# Designing a nanobody against a prokaryotic metallothionein

The target, a bacterial metallothionein: MARCEVCHKVDDERAFEVVMNASRHTFDTFQCAIDALAPVCETCGSRIVGHGVREENHLYCGAHCALLKNAAILARFID

The starting nanobody, numbered sequentially rather than by an antibody scheme: QVQLVESGGGLVQAGDSLRVSCAGSGFESPDVLMGWFRQAPGKEREFVASIFGPTRIRYADSVRGRFTISRDNAESMMYLQMNSLKPEDTAVYYCAARIVEYSSGGVLTLKSYWGQGTQVTVSS

Computed backbone of the complex, before any changes:
Amino acid sequence: MARCEVCHKVDDERAFEVVMNASRHTFDTFQCAIDALAPVCETCGSRIVGHGVREENHLYCGAHCALLKNAAILARFID
Amino acid sequence: QVQLVESGGGLVQAGDSLRVSCAGSGFESPDVLMGWFRQAPGKEREFVASIFGPTRIRYADSVRGRFTISRDNAESMMYLQMNSLKPEDTAVYYCAARIVEYSSGGVLTLKSYWGQGTQVTVSS
Repeated sequence: MARCEVCHKVDDERAFEVVMNASRHTFDTFQCAIDALAPVCETCGSRIVGHGVREENHLYCGAHCALLKNAAILARFID
Repeated sequence: QVQLVESGGGLVQAGDSLRVSCAGSGFESPDVLMGWFRQAPGKEREFVASIFGPTRIRYADSVRGRFTISRDNAESMMYLQMNSLKPEDTAVYYCAARIVEYSSGGVLTLKSYWGQGTQVTVSS
């Protein structure tokens, strides 16, 4: 029985599993998988689809959010 | 290729005003964090001012109220208006930009660019 862990819909034809950190997750849509598992932008809180913008241990959904956060944190400008 | 070129430095007397300029080129995106830093002999490079978009402006406490950062409408030029100059403002002033670029791994990362600096000397 393939039950999405987000929307709880059962769809044995389109459901898929994601194995992450030795945990098994079942979804019926990619949107549900994104809502459950995708990383969150440090500036705006939106789920990040695709690569995002990466700086050390910080992750942002795009250039605007990354630079906006950098404008608030002087030390990151220097390096 | 991003390039930053400062101009407008010189020798002035305490209490004078001076405007330094930064010409930027090679930007692929309007999302650019720009700023001014300075370095006096024997000291570490220190933050002076930054600007991101029309509303996100920051100043170091030592220059607040005396210096004004701005960008022109085309956003190819950045300025630092320095009023009420003091001998302790003597330094090399650097233009800096921080942008998002692709790294060698295809991941978007933040990268900094610096000009070569312009000397400002304030005599007493």

No binding was measured; every structure and outcome here is a computed prediction.

## CDR2 and the target's helices

Does F52->N + R58->F disrupt the binder's association with the target?

Result: Yes, predicted association is badly disrupted, and the starting sequence remains the working design. Binder F52 rests on target H64, L67 and L68, while binder R58 hydrogen-bonds to the backbone of target A71. The variant has no reliable modelled placement. Asparagine offers leucines little nonpolar surface and phenylalanine cannot donate that bond, so either replacement could be responsible.

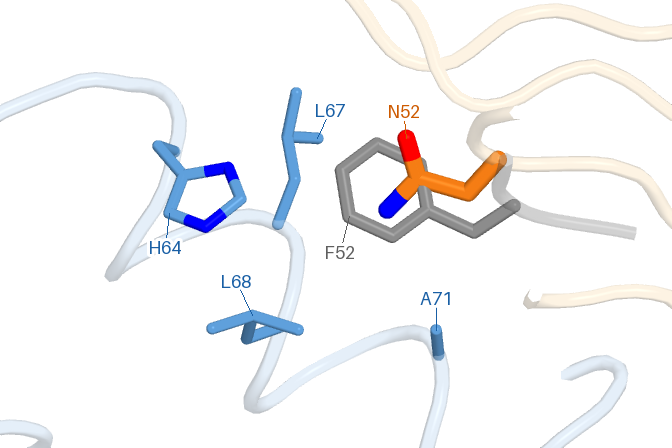
F52->N (old side chain gray, new orange) beside target H64, L67, L68 and A71 (blue). The close-ups each come from a single predicted structure, whose polar contacts are dashed; the text follows the consensus of the predictions, so the two can differ.

Can you say whether R56->Y + L108->E raises binding?

Result: It doesn't; predicted binding is flat, and neither replacement is kept. Tyrosine lies against target L68 as arginine does. Binder E108, like leucine, touches target V53 and pairs its backbone with target R54, a bond that needs no particular side chain.

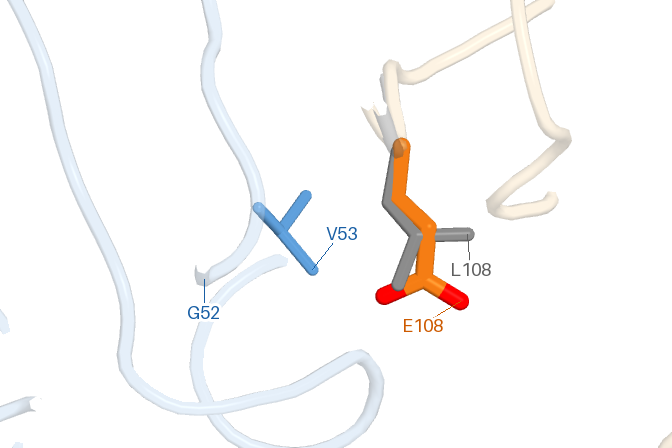
L108->E beside target G52 and V53.

## CDR3 and CDR1 along the strand and helix

Claim: A97->G + L108->I makes a better binder than the working design. Agree or disagree?

Result: Disagree; it is predicted to bind far worse. Binder A97 only grazes target F77, and L108 lies along target V53 and R54. With no dependable model of the new complex, contacts cannot explain the loss, though glycine might loosen the base of CDR3.

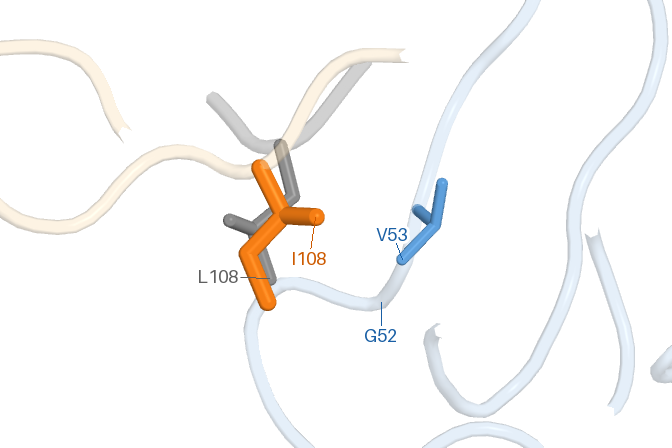
L108->I beside target G52 and V53.

Is D31->E + V107->Y something you'd regret ordering?

Result: No, it improves predicted binding and becomes the working design. Binder D31 merely brushes the target's helix, whereas glutamate, one carbon longer, reaches target H64 and hydrogen-bonds to it. Tyrosine takes over valine's contact with target R54, and binder T109 gains a bond to that residue's backbone. The extra reach plausibly helps, but the replacements share the credit.

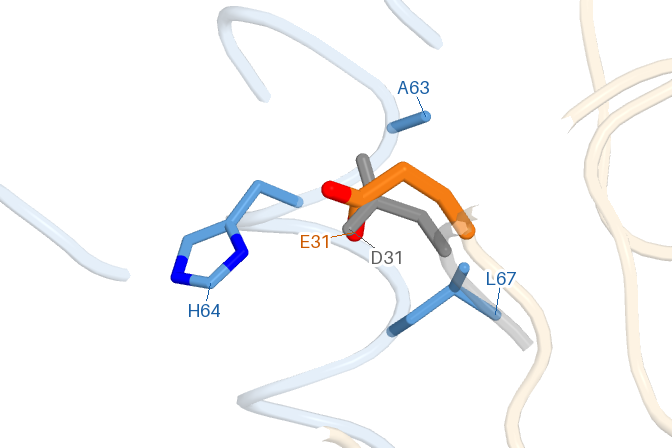
D31->E beside target A63, H64 and L67.

## The nonpolar face of the helices

In your view, does F52->I + R58->Y + L110->Y make the binder stick better?

Result: No, predicted binding is far worse, with no convincing arrangement of the complex. Binder F52's ring and R58's bond to target A71 are both given up. Binder L110 sits among target E55, A66 and L67, where tyrosine may be too bulky.

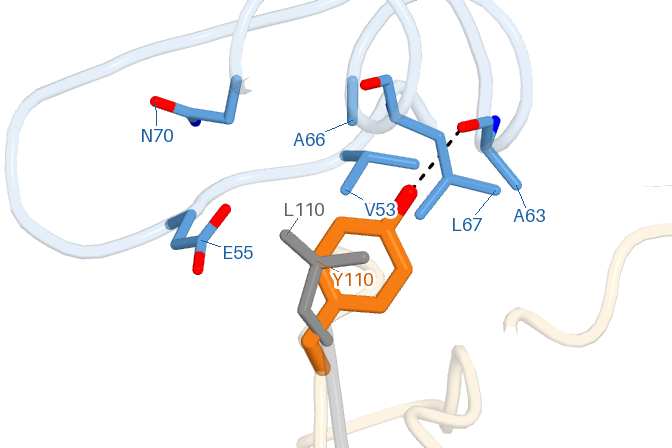
L110->Y among target V53, E55, A66, L67 and N70.

Would you expect F52->M + I99->T + Y107->F to destabilise the complex?

Result: Yes, it is likely to be severely destabilised, and no trustworthy binding mode emerges. Binder I99 scarcely meets target L67, and phenylalanine retains the ring that Y107 lays on target R54. Suspicion therefore falls on trading binder F52's flat ring for flexible methionine, although nothing isolates that change.

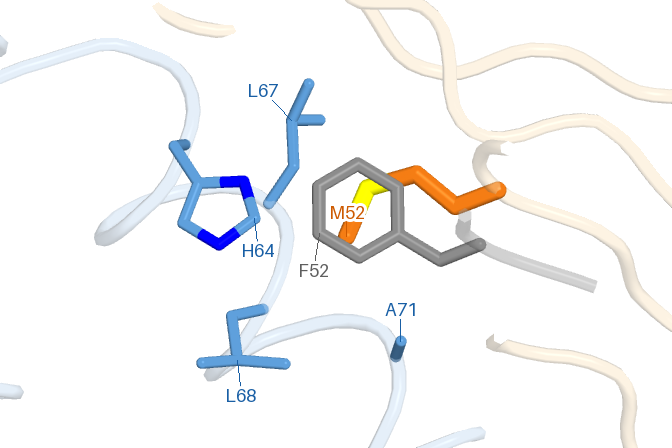
F52->M beside target H64, L67, L68 and A71.

Does F52->L + R58->N + Y107->E disrupt association?

Result: Yes, predicted association weakens. Binder L52 holds target L67 and L68 but loses H64, and N58 no longer bonds to target A71 as arginine does. Binder E107 forms a salt bridge with target R54, yet this attractive charge pair does not rescue the design.

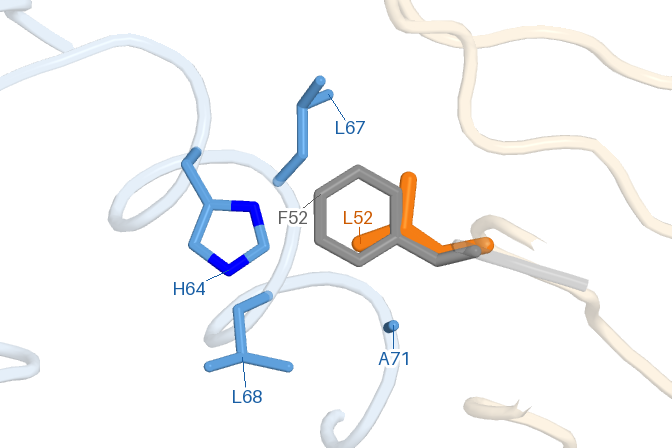
F52->L beside target H64, L67, L68 and A71.

Can you say whether L33->F + L110->D raises binding?

Result: It doesn't; predicted binding drops sharply, and the binder cannot be placed with confidence. Binder L33 fits against target N70, A71 and F77, where a ring could be crowded. Aspartate at binder position 110 would put a negative charge beside target E55 and remove nonpolar contact with A66 and L67.

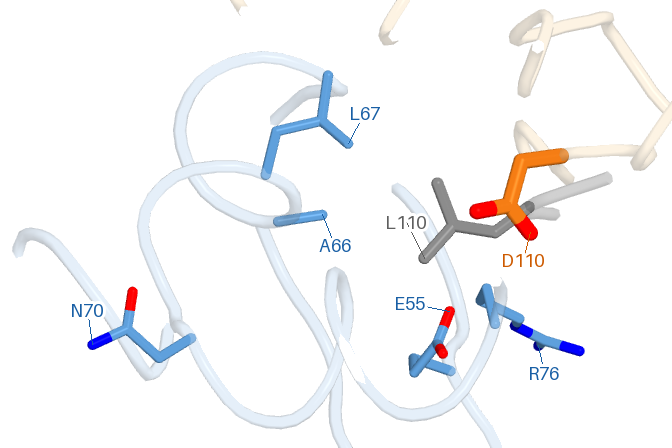
L110->D among target E55, A66, L67, N70 and R76.

Claim: G35->A + A96->T makes a better binder than the working design. Agree or disagree?

Result: Disagree; it is expected to bind far worse. Binder A96 touches target F77 and G35 lies just at its edge. The new complex is too uncertain to inspect, but enlarging both residues may leave the target's ring too little room.

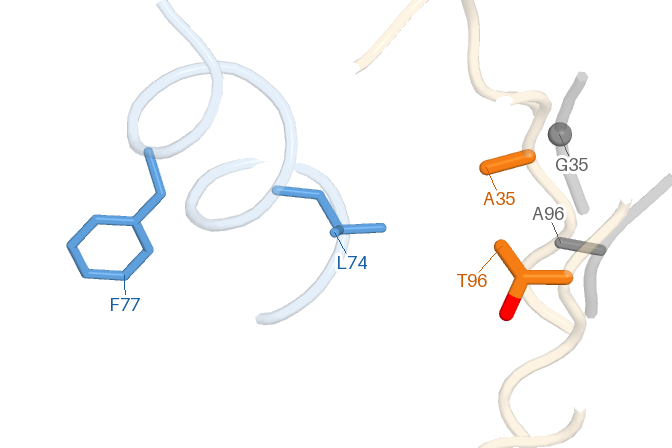
G35->A + A96->T beside target L74 and F77.

Is E31->V + R56->P + L110->S something you'd regret ordering?

Result: Probably; predicted binding gets much worse, and the modelling settles on no clear fit. Valine cannot make binder E31's hydrogen bond to target H64. Proline could bend CDR2 where R56 meets target L68, and serine would cover less of target A66 and L67 than leucine does. Any of these might matter.

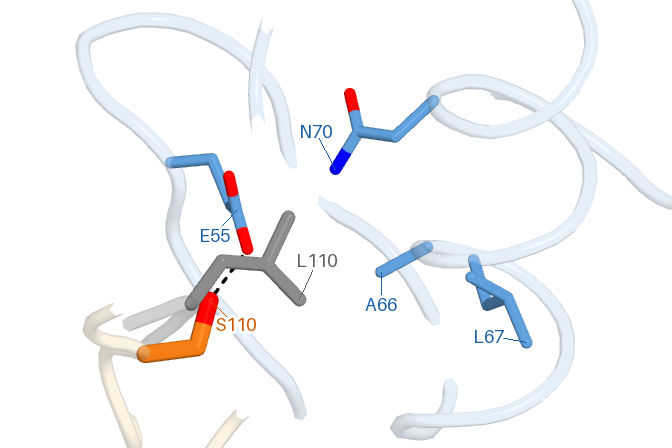
L110->S beside target E55, A66, L67 and N70.

What do you think: does V32->W + F52->L make the binder stick better?

Result: No, it makes predicted binding worse. Tryptophan, for all its size, only skims target L67, as valine does. Binder L52 picks up target A71 but again loses H64. That repeated loss suggests phenylalanine spans this stretch of helix better.

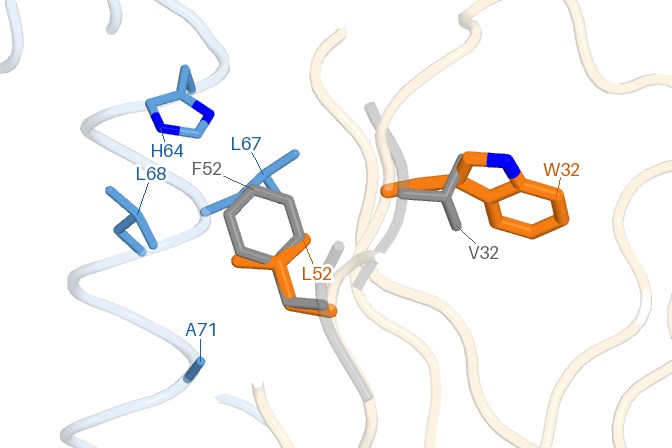
V32->W + F52->L beside target H64, L67, L68 and A71.

## The strand edge and the target's C-terminal end

Would you expect R58->N + R98->K + L108->H to destabilise the complex?

Result: No, the complex is likely stabilised, and this becomes the working design. Binder N58 here preserves the bond to target A71. Binder K98 gives up arginine's salt bridge to target D79, but keeps the one to E55 and the hydrogen bonds to N70 and the R76 backbone.

Binder H108 retains leucine's contacts, adds target H51 and pairs its backbone with target G52 too, while binder G106 bonds to H51. This longer attachment along the strand may drive the gain, though three replacements arrive together.

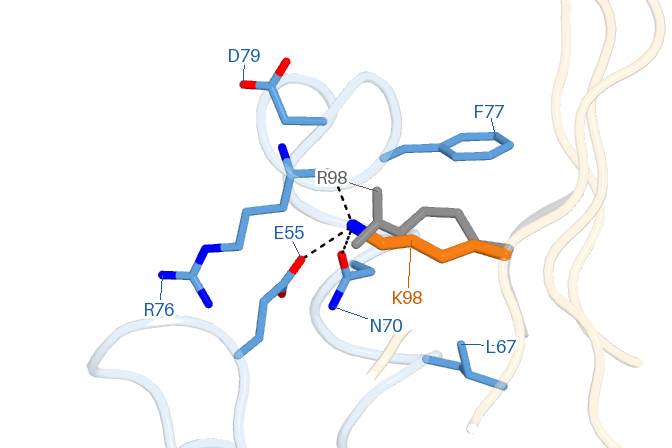
R98->K among target E55, L67, N70, R76, F77 and D79.

Does E31->D + Y107->E + H108->E disrupt association?

Result: Yes, predicted association is strongly disrupted. The shorter binder D31 falls away from target H64. Binder E107 makes a salt bridge with target R54 but abandons tyrosine's contacts with G52, V53 and L59. Binder E108 loses target H51 and the backbone pairing with G52. One charge pair seems poor compensation for so much surface.

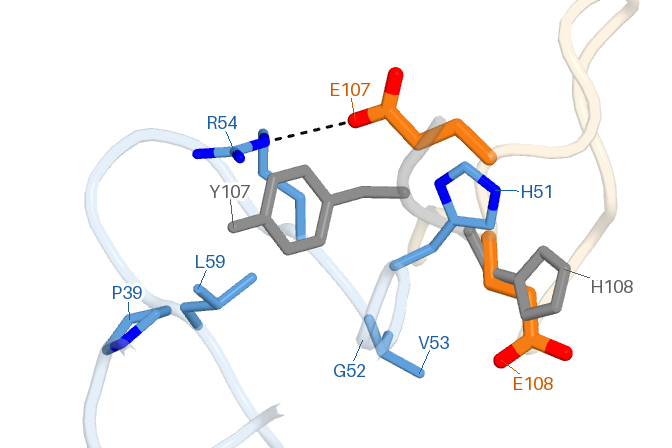
Y107->E + H108->E beside target H51, G52, V53, R54 and L59.

Can you say whether G35->A + S112->K raises binding?

Result: It does, in the prediction, and this becomes the working design. Alanine's methyl group meets target F77, which glycine hardly reaches. Binder S112 is only marginally in contact, whereas lysine lies against F77 and hydrogen-bonds to its backbone. Binder R45 also gains target I78.

Both replacements appear to enclose F77 more snugly. Since A35 fits here, T96, alone or combined with it, is the likelier cause of the earlier loss.

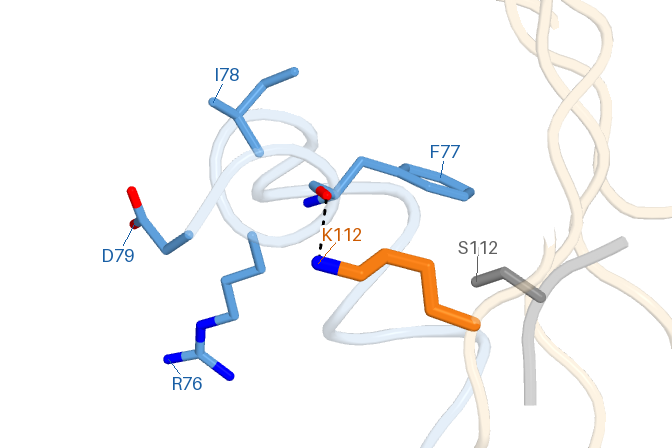
S112->K beside target R76, F77, I78 and D79.

Claim: Y107->E + K112->S makes a better binder than the working design. Agree or disagree?

Result: Disagree; it is predicted to bind worse. Binder E107 loses tyrosine's hold on target G52, R54 and L59, this time without a salt bridge, and neighbouring H108 slips off target H51. Serine surrenders lysine's bond and contact with target F77, so both ends of the interface loosen.

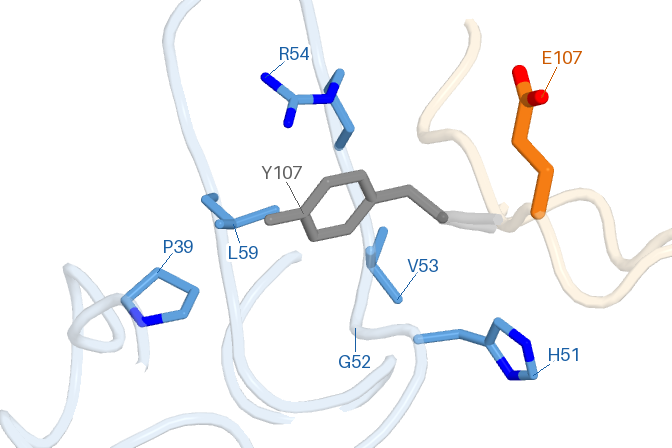
Y107->E beside target H51, G52, R54 and L59.

Is S50->I + A97->L something you'd regret ordering?

Result: Not really; predicted binding is about unchanged, and the working design stays. Binder I50 adds target F77 to serine's contact with L74, while L97 remains as peripheral to F77 as alanine. Additional nonpolar contact does not automatically bring a gain.

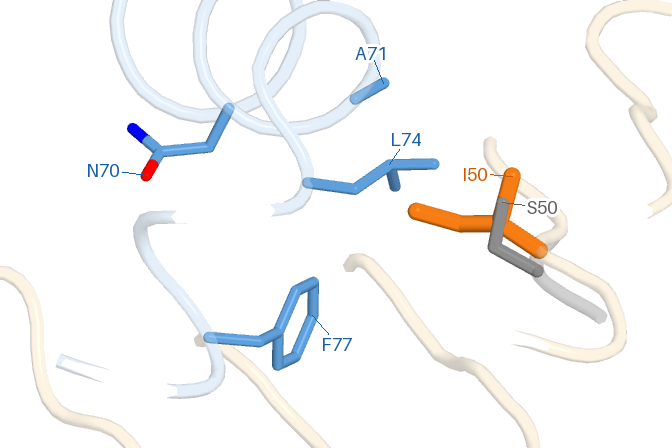
S50->I beside target N70, A71, L74 and F77.

Looking across the panel, does R56->D + Y107->L make the binder stick better?

Result: No, predicted binding gets worse. Binder L107 still touches target G52, R54 and L59, but D56 largely loses arginine's contact with target L68, and binder E31's bond to target H64 disappears. A short, charged side chain probably suits that leucine poorly, although losing the tyrosine ring may also count.

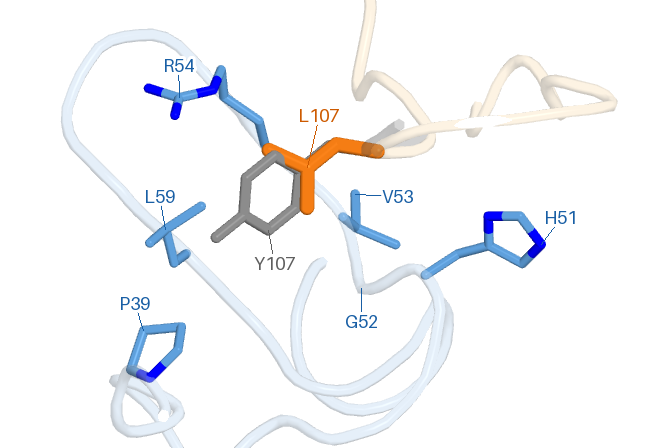
Y107->L beside target G52, R54 and L59.

## What this target wants from a binder

The best design overall carries D31->E + G35->A + R58->N + R98->K + V107->Y + L108->H + S112->K. It is predicted to bind far better than the start, with moderate confidence in the modelled interface.

Its sequence: QVQLVESGGGLVQAGDSLRVSCAGSGFESPEVLMAWFRQAPGKEREFVASIFGPTRINYADSVRGRFTISRDNAESMMYLQMNSLKPEDTAVYYCAAKIVEYSSGGYHTLKKYWGQGTQVTVSS

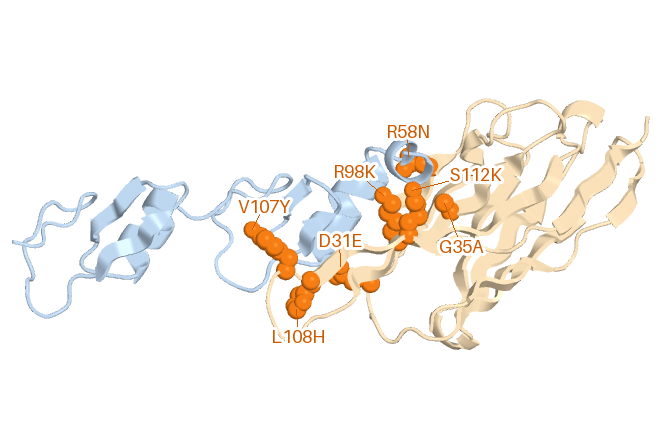
The final complex, with the target pale blue, the binder pale orange and the changed side chains as orange spheres.

The predictions favor a close enclosure of target F77, built from binder L33 and F37, small alanines at 35 and 96, and the long side chains of K98 and K112. Binder position 98 supplies a positive charge for target E55. Along the helix bearing target H64, L67 and L68, they favor phenylalanine at binder 52, glutamate's reach at 31, and arginine or tyrosine at 56. At the target's H51 to R54 edge, they favor backbone pairing supported by binder Y107 and H108, with leucine retained at 110.

Because replacements come in groups, the warnings are inferences. Every design that replaces binder F52 or L110, or puts glutamate at 107, is predicted to bind worse. Enlarging binder A96 and placing aspartate at 56 also look risky, and a salt bridge to target R54 appears not to be worth the loss of tyrosine's broad contact.